A binder for this site on the Burkholderia heme-binding protein faces a mixed chemical problem: it must cover small nonpolar side chains while accommodating the charged groups and exposed backbone around them.

The target sequence is: MFSKTFRTLGVVAAIFALHAQAQSTEPTTVPEQLPYDIPYGPPIKLAQARTIISAAEAEARRRNWKYAVAVVDSGGNLVSCDKMDGTQLASVEIAEAKARASVRFRRQTRDMQNAINNGATGNLSIPGILAGEGGIPIVIDGQLIGAIGTSGGAGVQDSVIAAAGAAAIR

The starting design, a helical minibinder of 76 residues, is: GMRDELRRQFGLDESTIESLFAYLEASERRADENGDRAEVDDDILNYLVLVYGFKNKDEARDFIDAYRRLRRRERR

Structure prediction before any mutation:
């Protein structure tokens, strides 16, 4: 109901909901807080990475999609990577690159993609950036312990599979 | 559908809404298996704020509440 009444105090909630989309763009004024300031935590463990990958693959199977799924730890080191049979060969390197970019920049690779699409094209020169969605941070107890990266389909499909994997652990 | 409704209500783009649905569906499935809905809510709220950029836990809760209402409606 809060989204239906734009002319009341509910208007404030609707405006703040629109800010969720705007947060993917480069700021034009000096912000008071650093963006994406999630503290780094301990490295994700192998068992956790395997749970994440299993969940991502299960989602891909439910959709009849074929995927490469990679998990890196908080230091950007590869922990585990699966390539489902029939997945395009480029996807293994791409999945690893998305996971690494996500953990190093502490954000989804979709945020990198959106910033560039909204005019921050200078970001293309930043070492290690990957402006293709499908990389998502793994955050436990408010700490960044690693990231998942996925590749195998269109960018939006990659993000769906990555998100399903990310949801698998707490 | 409920994706389009939530996308419009919260001003999200198509890929964001699909990713959020995949996350929430997977998270709720796991919580149902463990019988721990309160823990899922708090962890999900924090994740939505930190990773999906919701302004605060109140905004993230509003989204999850709307998601759950619409999902119950669709189960009928």
């Amino acid at each position: 109901m809060f989204s239906k009444t734009f002319r009341t105090l509910g208007v404030v909630a609707a405006i703040f909901a629109l800010h969720a989309q705007a947060q993917s763009t480069e700021p034009t004024t000096v912000p008071e807080q650093l963006p994406y300031d999630i503290p780094y935590g301990p490295p994700i463990k192998l068992a956790q990475a395997r749970t994440i990958i299993s969940a991502a693959e299960a989602e891909a199977r439910r959709r009849n999609w074929k995927y490469a799924v990679a998990v890196v730890d908080s230091g950007g080191n590869l922990v585990s990577c699966d390539k489902m049979d029939g997945t395009q060969l480029a996807s293994v390197e791409i999945a690893e690159a998305k996971a690494r970019a996500s953990v190093r920049f502490r954000r989804q690779t979709r945020d990198m993609q959106n910033a560039i699409n909204n005019g921050a094209t200078g970001n293309l020169s930043i070492p290690g950036i990957l402006a293709g969605e499908g990389g998502i941070p793994i955050v436990i107890d408010g700490q960044l312990i690693g990231a998942i990266g996925t590749s195998g389909g269109a960018g939006v499909q990659d993000s769906v599979i990555a998100a399903a994997g990310a949801a698998a652990i707490r | 559908g409920m994706r389009d409704e939530l996308r419009r209500q919260f001003g999200l783009d198509e890929s964001t809404i699909e990713s959020l649905f995949a996350y929430l569906e997977a998270s709720e499935r796991r919580a149902d298996e463990n019988g721990d809905r309160a823990e899922v809510d708090d962890d999900i709220l924090n994740y939505l704020v930190l990773v999906y950029g919701f302004k605060n836990k109140d905004e993230a809760r509003d989204f999850i509440d709307a998601y759950r209402r619409l999902r119950r409606r669709e189960r009928r």

All structures and effects on binding described here are computed predictions, not laboratory measurements. The binder meets the target mainly through its second and third helices. Each round makes replacements in the parent, the best design up to that point.

## Round 1: T16E and D43S

Binder T16 hydrogen-bonds to target R110, and binder D43 rests against target R170. On a first reading of the prediction, T16E with D43S seems to hurt binding severely. The variant has no reliable placement, so contacts cannot explain the loss, and the parent stays.

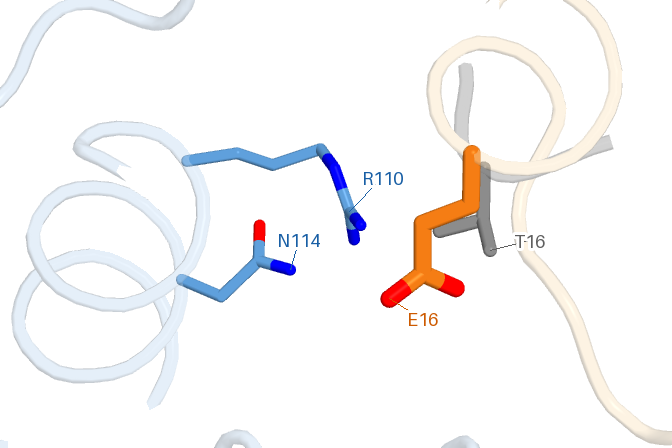
T16E is overlaid on the parent's pose near target R110 and N114, with the old side chain gray, the new one orange and target residues blue. Only one of the repeated predictions is pictured each time, with dashes for its possible hydrogen bonds; the text counts only contacts that most of the models share.

## Round 2: Q9I and S15E

Binder Q9, in helix 1, has no lasting contact, while S15 grazes target R110, E133 and V156. With Q9I and S15E, predicted binding weakens sharply. No dependable complex emerges; repulsion between the new glutamate and target E133 is one possibility.

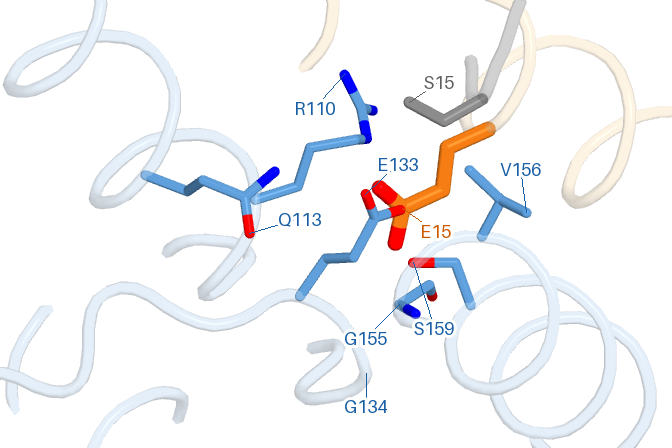
S15E is overlaid on the parent's pose near target R110, E133 and V156.

## Round 3: S19I and R75Q

Binder S19, in helix 2, lies against target S159, whereas binder R75, in helix 4, has no stable partner. The modeled complex suggests that S19I with R75Q greatly tightens binding. I19 reaches target R110, V156 and S159, and the binder shifts, gaining a salt bridge from its D13 to target R110 while its Y23 leaves target A166. Burial of the larger nonpolar side chain is a likely reason, although neither replacement is tested alone. Both are carried forward.

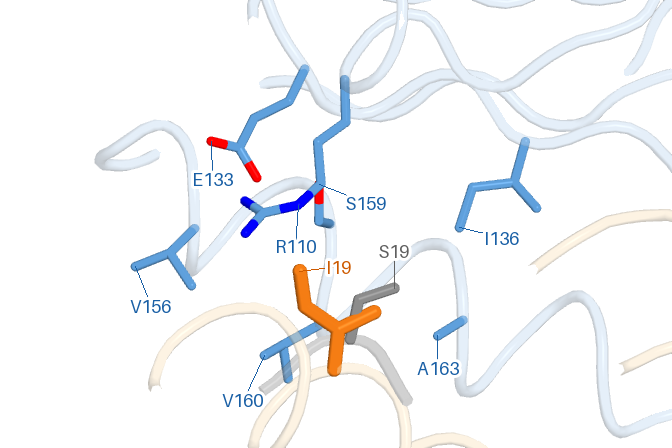
S19I is shown among target R110, V156, S159 and V160.

## Round 4: L12V, V51M and F54L

Binder L12 and F54 are loop residues without steady contacts. V51, ending helix 3, nestles against target Q108, P137 and V139, its backbone hydrogen-bonded to Q108. At first pass, the three replacements are predicted to hurt binding badly. M51 keeps the hydrogen bond but packs only against target P137, and binder Y52 loses target Q108. Methionine may fit less snugly than compact valine. The parent is retained.

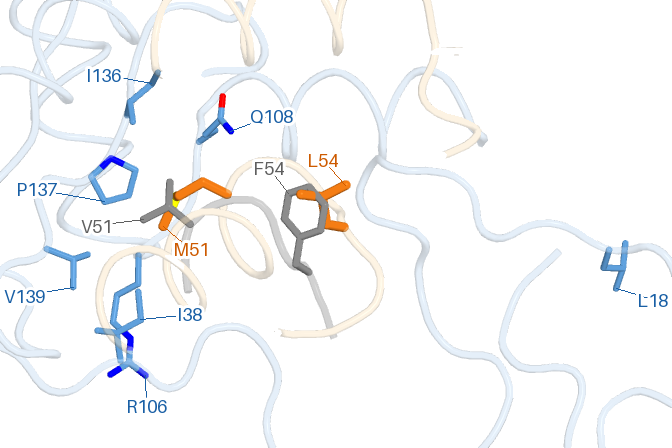
V51M and F54L are shown with target Q108, P137 and V139.

## Round 5: D13K and R30Y

Binder D13 forms the salt bridge with target R110, and binder R30 touches target A168 and the like-charged R170. With D13K and R30Y, computed binding falls steeply. K13 finds no partner, Y30 retains only target A168, and binder V51 and Y52 lose contacts as the pose moves. Reversing a charge beside an arginine plausibly contributes, but the two effects cannot be separated.

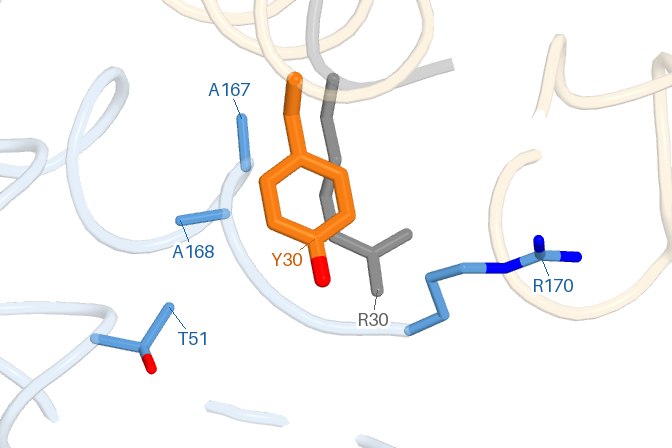
R30Y is shown beside target A167, A168 and R170.

## Round 6: I19Q and R29M

Binder I19 contacts target R110, V156 and S159, while binder R29 pairs with target E59 close to target R62. The model suggests that I19Q with R29M loosens binding greatly relative to the parent. It gives no trustworthy pose, but a polar amide at position 19 and the removal of a salt bridge could each be costly.

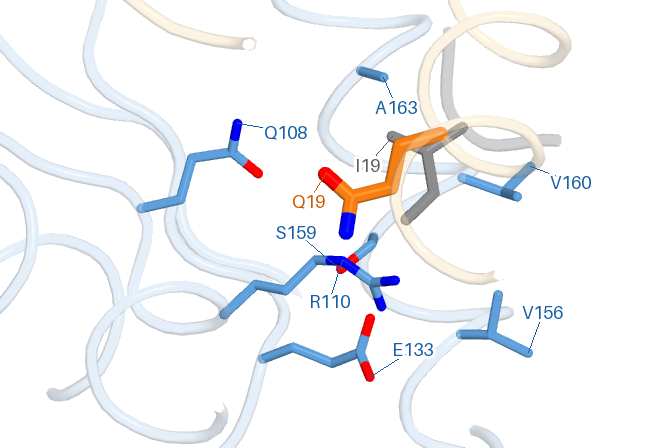
I19Q is overlaid on the parent's pose near target R110, V156 and S159.

## Round 7: S15T, A26I and D41Q

Binder S15 and A26 touch target V156 and A164 respectively, and binder D41 forms a salt bridge with target R170. At first pass, the three replacements seem neutral for predicted binding. T15 adds a hydrogen bond to target R110 and binder I26 reaches target A167, but the salt bridges from binder positions 41 and 29 disappear. Gains and losses may cancel, and the parent stays.

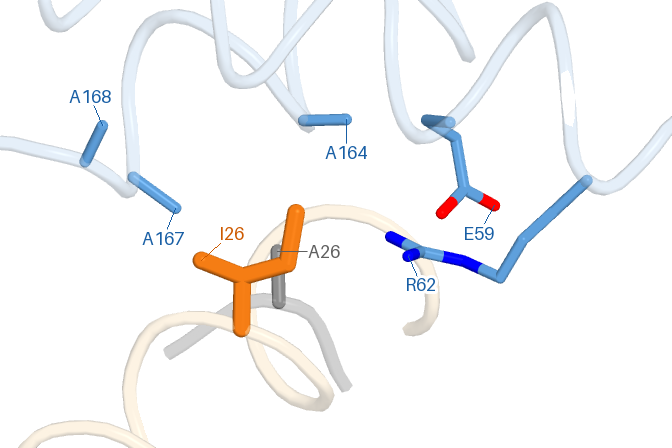
A26I is shown with target E59, A164 and A167.

## Round 8: I19S and L50A

Binder I19 sits against target R110, V156 and S159, and binder L50, in helix 3, against target I38 and G142. With I19S and L50A, expected binding is much weaker. The binder cannot be placed with confidence. Both side chains shrink, which probably removes nonpolar burial from two helices at once.

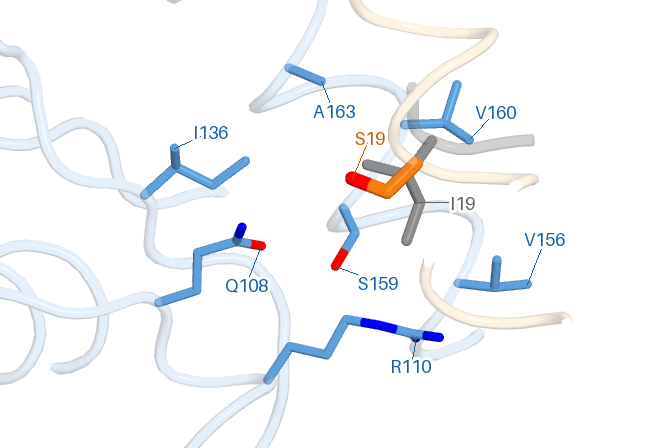
I19S is overlaid on the parent's pose near target R110, V156 and S159.

## Round 9: D41L and D43L

Binder D41 and D43 both form salt bridges with target R170, though D43 also lies near the like-charged target D141. Modeling suggests that the two leucines loosen binding severely. No reliable pose results. Leucine cannot pair with arginine, so lost charge complementarity is a reasonable inference.

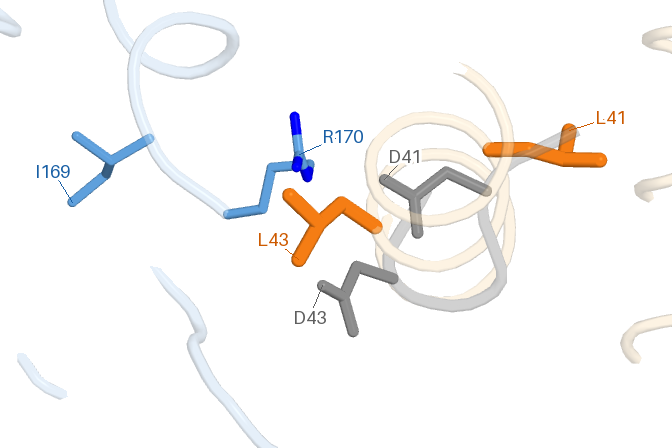
D41L and D43L are overlaid on the parent's pose near target I169 and R170.

## Round 10: S15A and V51T

Binder S15 touches target V156, and binder V51 meets target Q108, P137 and V139. On first reading, S15A with V51T is predicted to hurt binding greatly. A15 keeps its contact, but T51 retains only packing against target Q108, without the backbone hydrogen bond. Nearby binder Y47 and Y52 also lose their earlier contacts. Threonine resembles valine in shape, so its hydroxyl may be what this nonpolar patch disfavors.

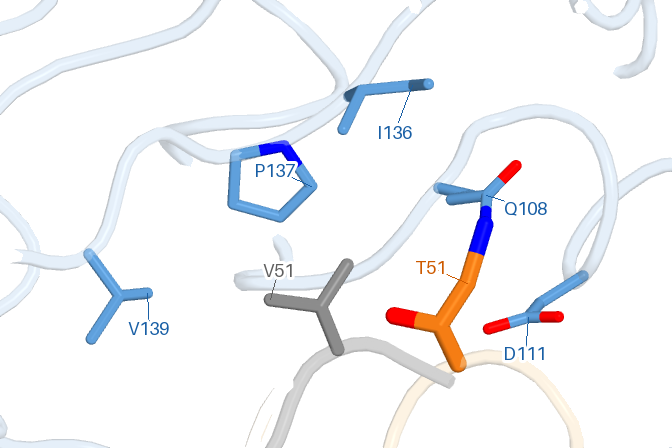
V51T is shown with target Q108, P137 and V139.

## Round 11: T16E, Y23F and Y47N

Binder T16 hydrogen-bonds to target R110, and binder Y23 covers target A163 and A167. Binder Y47 bonds to the backbone of target P137 and leans on V139. With all three replaced, predicted binding improves. In the shifted pose, E16 only brushes target R110, F23 keeps target A167, and N47 bonds to the backbone of target V139. Binder E39 also gains a salt bridge with target R170.

The new polar pairings may explain the gain, but no single replacement can be credited. T16E, part of the loss in round 1, is evidently tolerated in this setting. All three enter the new parent.

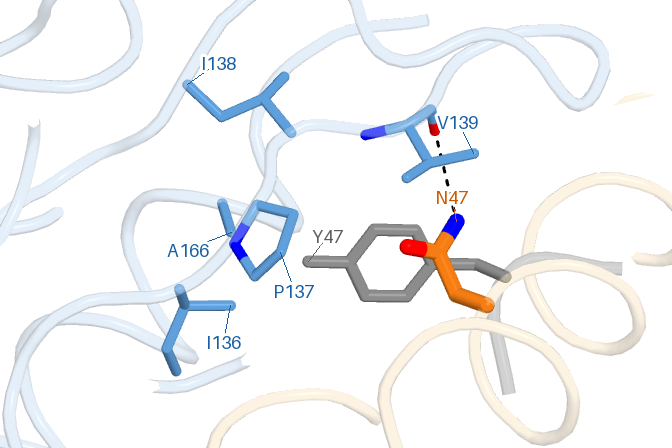
Y47N is shown beside target P137, I138 and V139.

## Round 12: N34S and L50Y

Binder N34 has no steady contact, while L50 rests on target I38 and G142. The modeled complex suggests that N34S with L50Y leaves binding about unchanged. Y50 keeps only target I38, and binder R30 and D43 gain hydrogen bonds to the target backbone. Position 50 appears to accept a ring without profit, and neither replacement is kept.

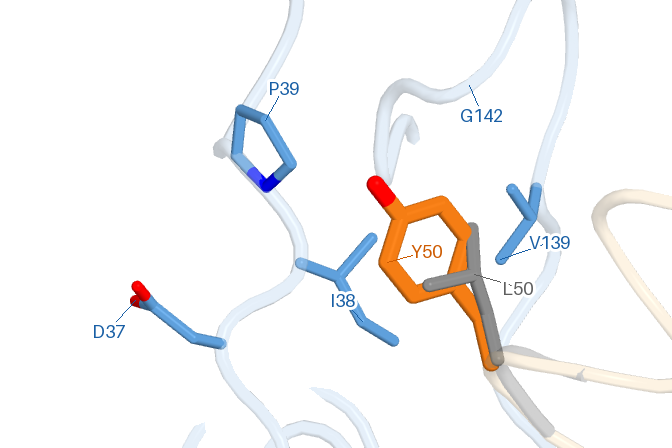
L50Y is shown near target I38, V139 and G142.

## Round 13: E39M and D58L

Binder E39 both packs and pairs its charge with target R170, whereas binder D58, in helix 4, has no lasting partner. At first pass, E39M with D58L is predicted to be neutral. M39 preserves the packing, and binder R30 gains a bond to the backbone of target I169, perhaps offsetting the lost salt bridge. The parent stands.

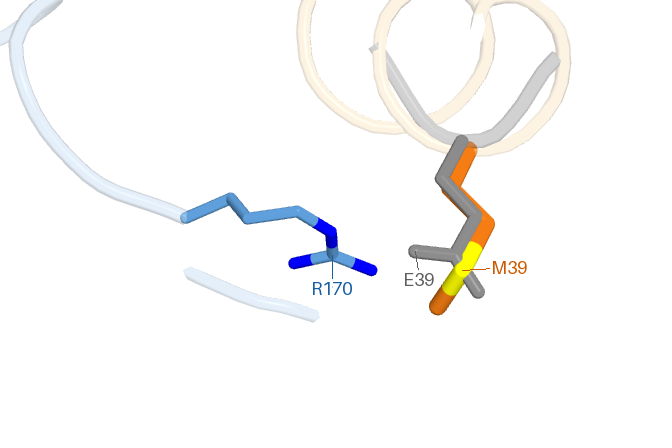
E39M is shown beside target R170.

## Round 14: I19F and F23W

Binder I19 touches target R110, V156 and S159, and binder F23 touches target A167. With I19F and F23W, computed binding weakens greatly. F19 trades target V156 for V160, and W23 spreads over target A163, A166 and A167. Binder E16 gains a salt bridge to target R110, but binder A22 and A26 lose their packing and R29 its salt bridge. The larger side chains probably lever helix 2 out of position.

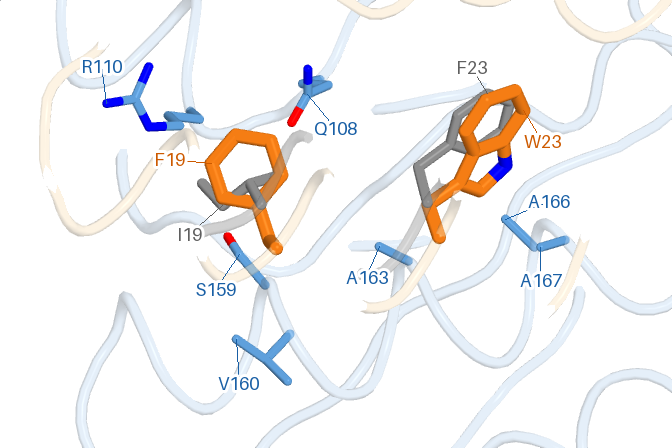
I19F and F23W are shown with target R110, V160, A163 and A167.

## Round 15: F10E, E18I and R30F

Binder F10 has no steady contact, and E18 skims target V160. Binder R30 bonds to the backbone of target A167 and lies along A168, I169 and R170. The model suggests that the three replacements loosen binding. F30 keeps the packing but cannot donate the hydrogen bond, while E10 and I18 add nothing. The lost bond may matter, as may a disturbance of the binder's own fold by F10E.

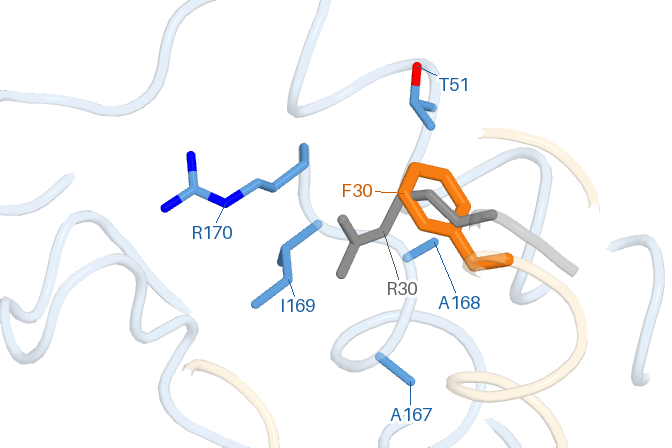
R30F is shown with target A167, A168, I169 and R170.

## What the predictions favor

The best design comes from round 11, carries T16E, S19I, Y23F, Y47N and R75Q, and is predicted to bind far better than the start. Its sequence is: GMRDELRRQFGLDESEIEILFAFLEASERRADENGDRAEVDDDILNNLVLVYGFKNKDEARDFIDAYRRLRRREQR

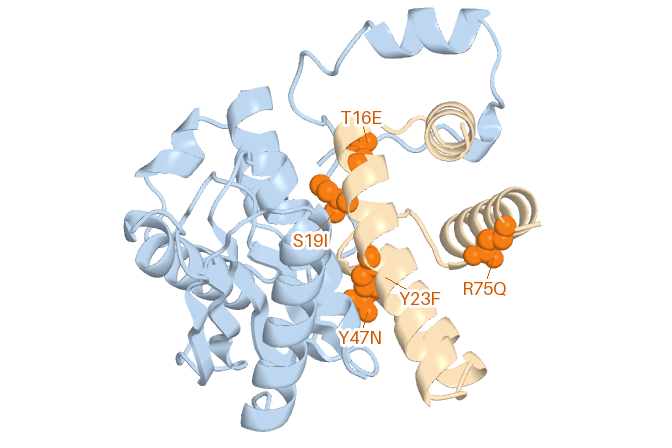
The final complex is shown with the target pale blue, the binder pale orange and side chains that differ from the start as orange spheres.

Because replacements always come in groups, preferences at single positions remain inferences. The predictions favor branched nonpolar side chains at two binder positions: isoleucine at 19, against target R110, V156 and S159, and valine at 51, against target P137 and V139. Binder A22, F23 and A26 extend the packing along the target helix, position 50 accepts leucine or tyrosine against target I38, and binder R30 and N47 supply hydrogen bonds to the target backbone.

At the edges, the predictions favor acidic partners for the target's arginines: binder D13 for R110, and some acidic character in helix 3 for R170, although individual salt bridges there appear expendable. They disfavor designs with polar residues at binder position 19 or 51, a longer chain at 51, a positive charge at 13, leucines at both 41 and 43, or added aromatic bulk at 19 and 23 together.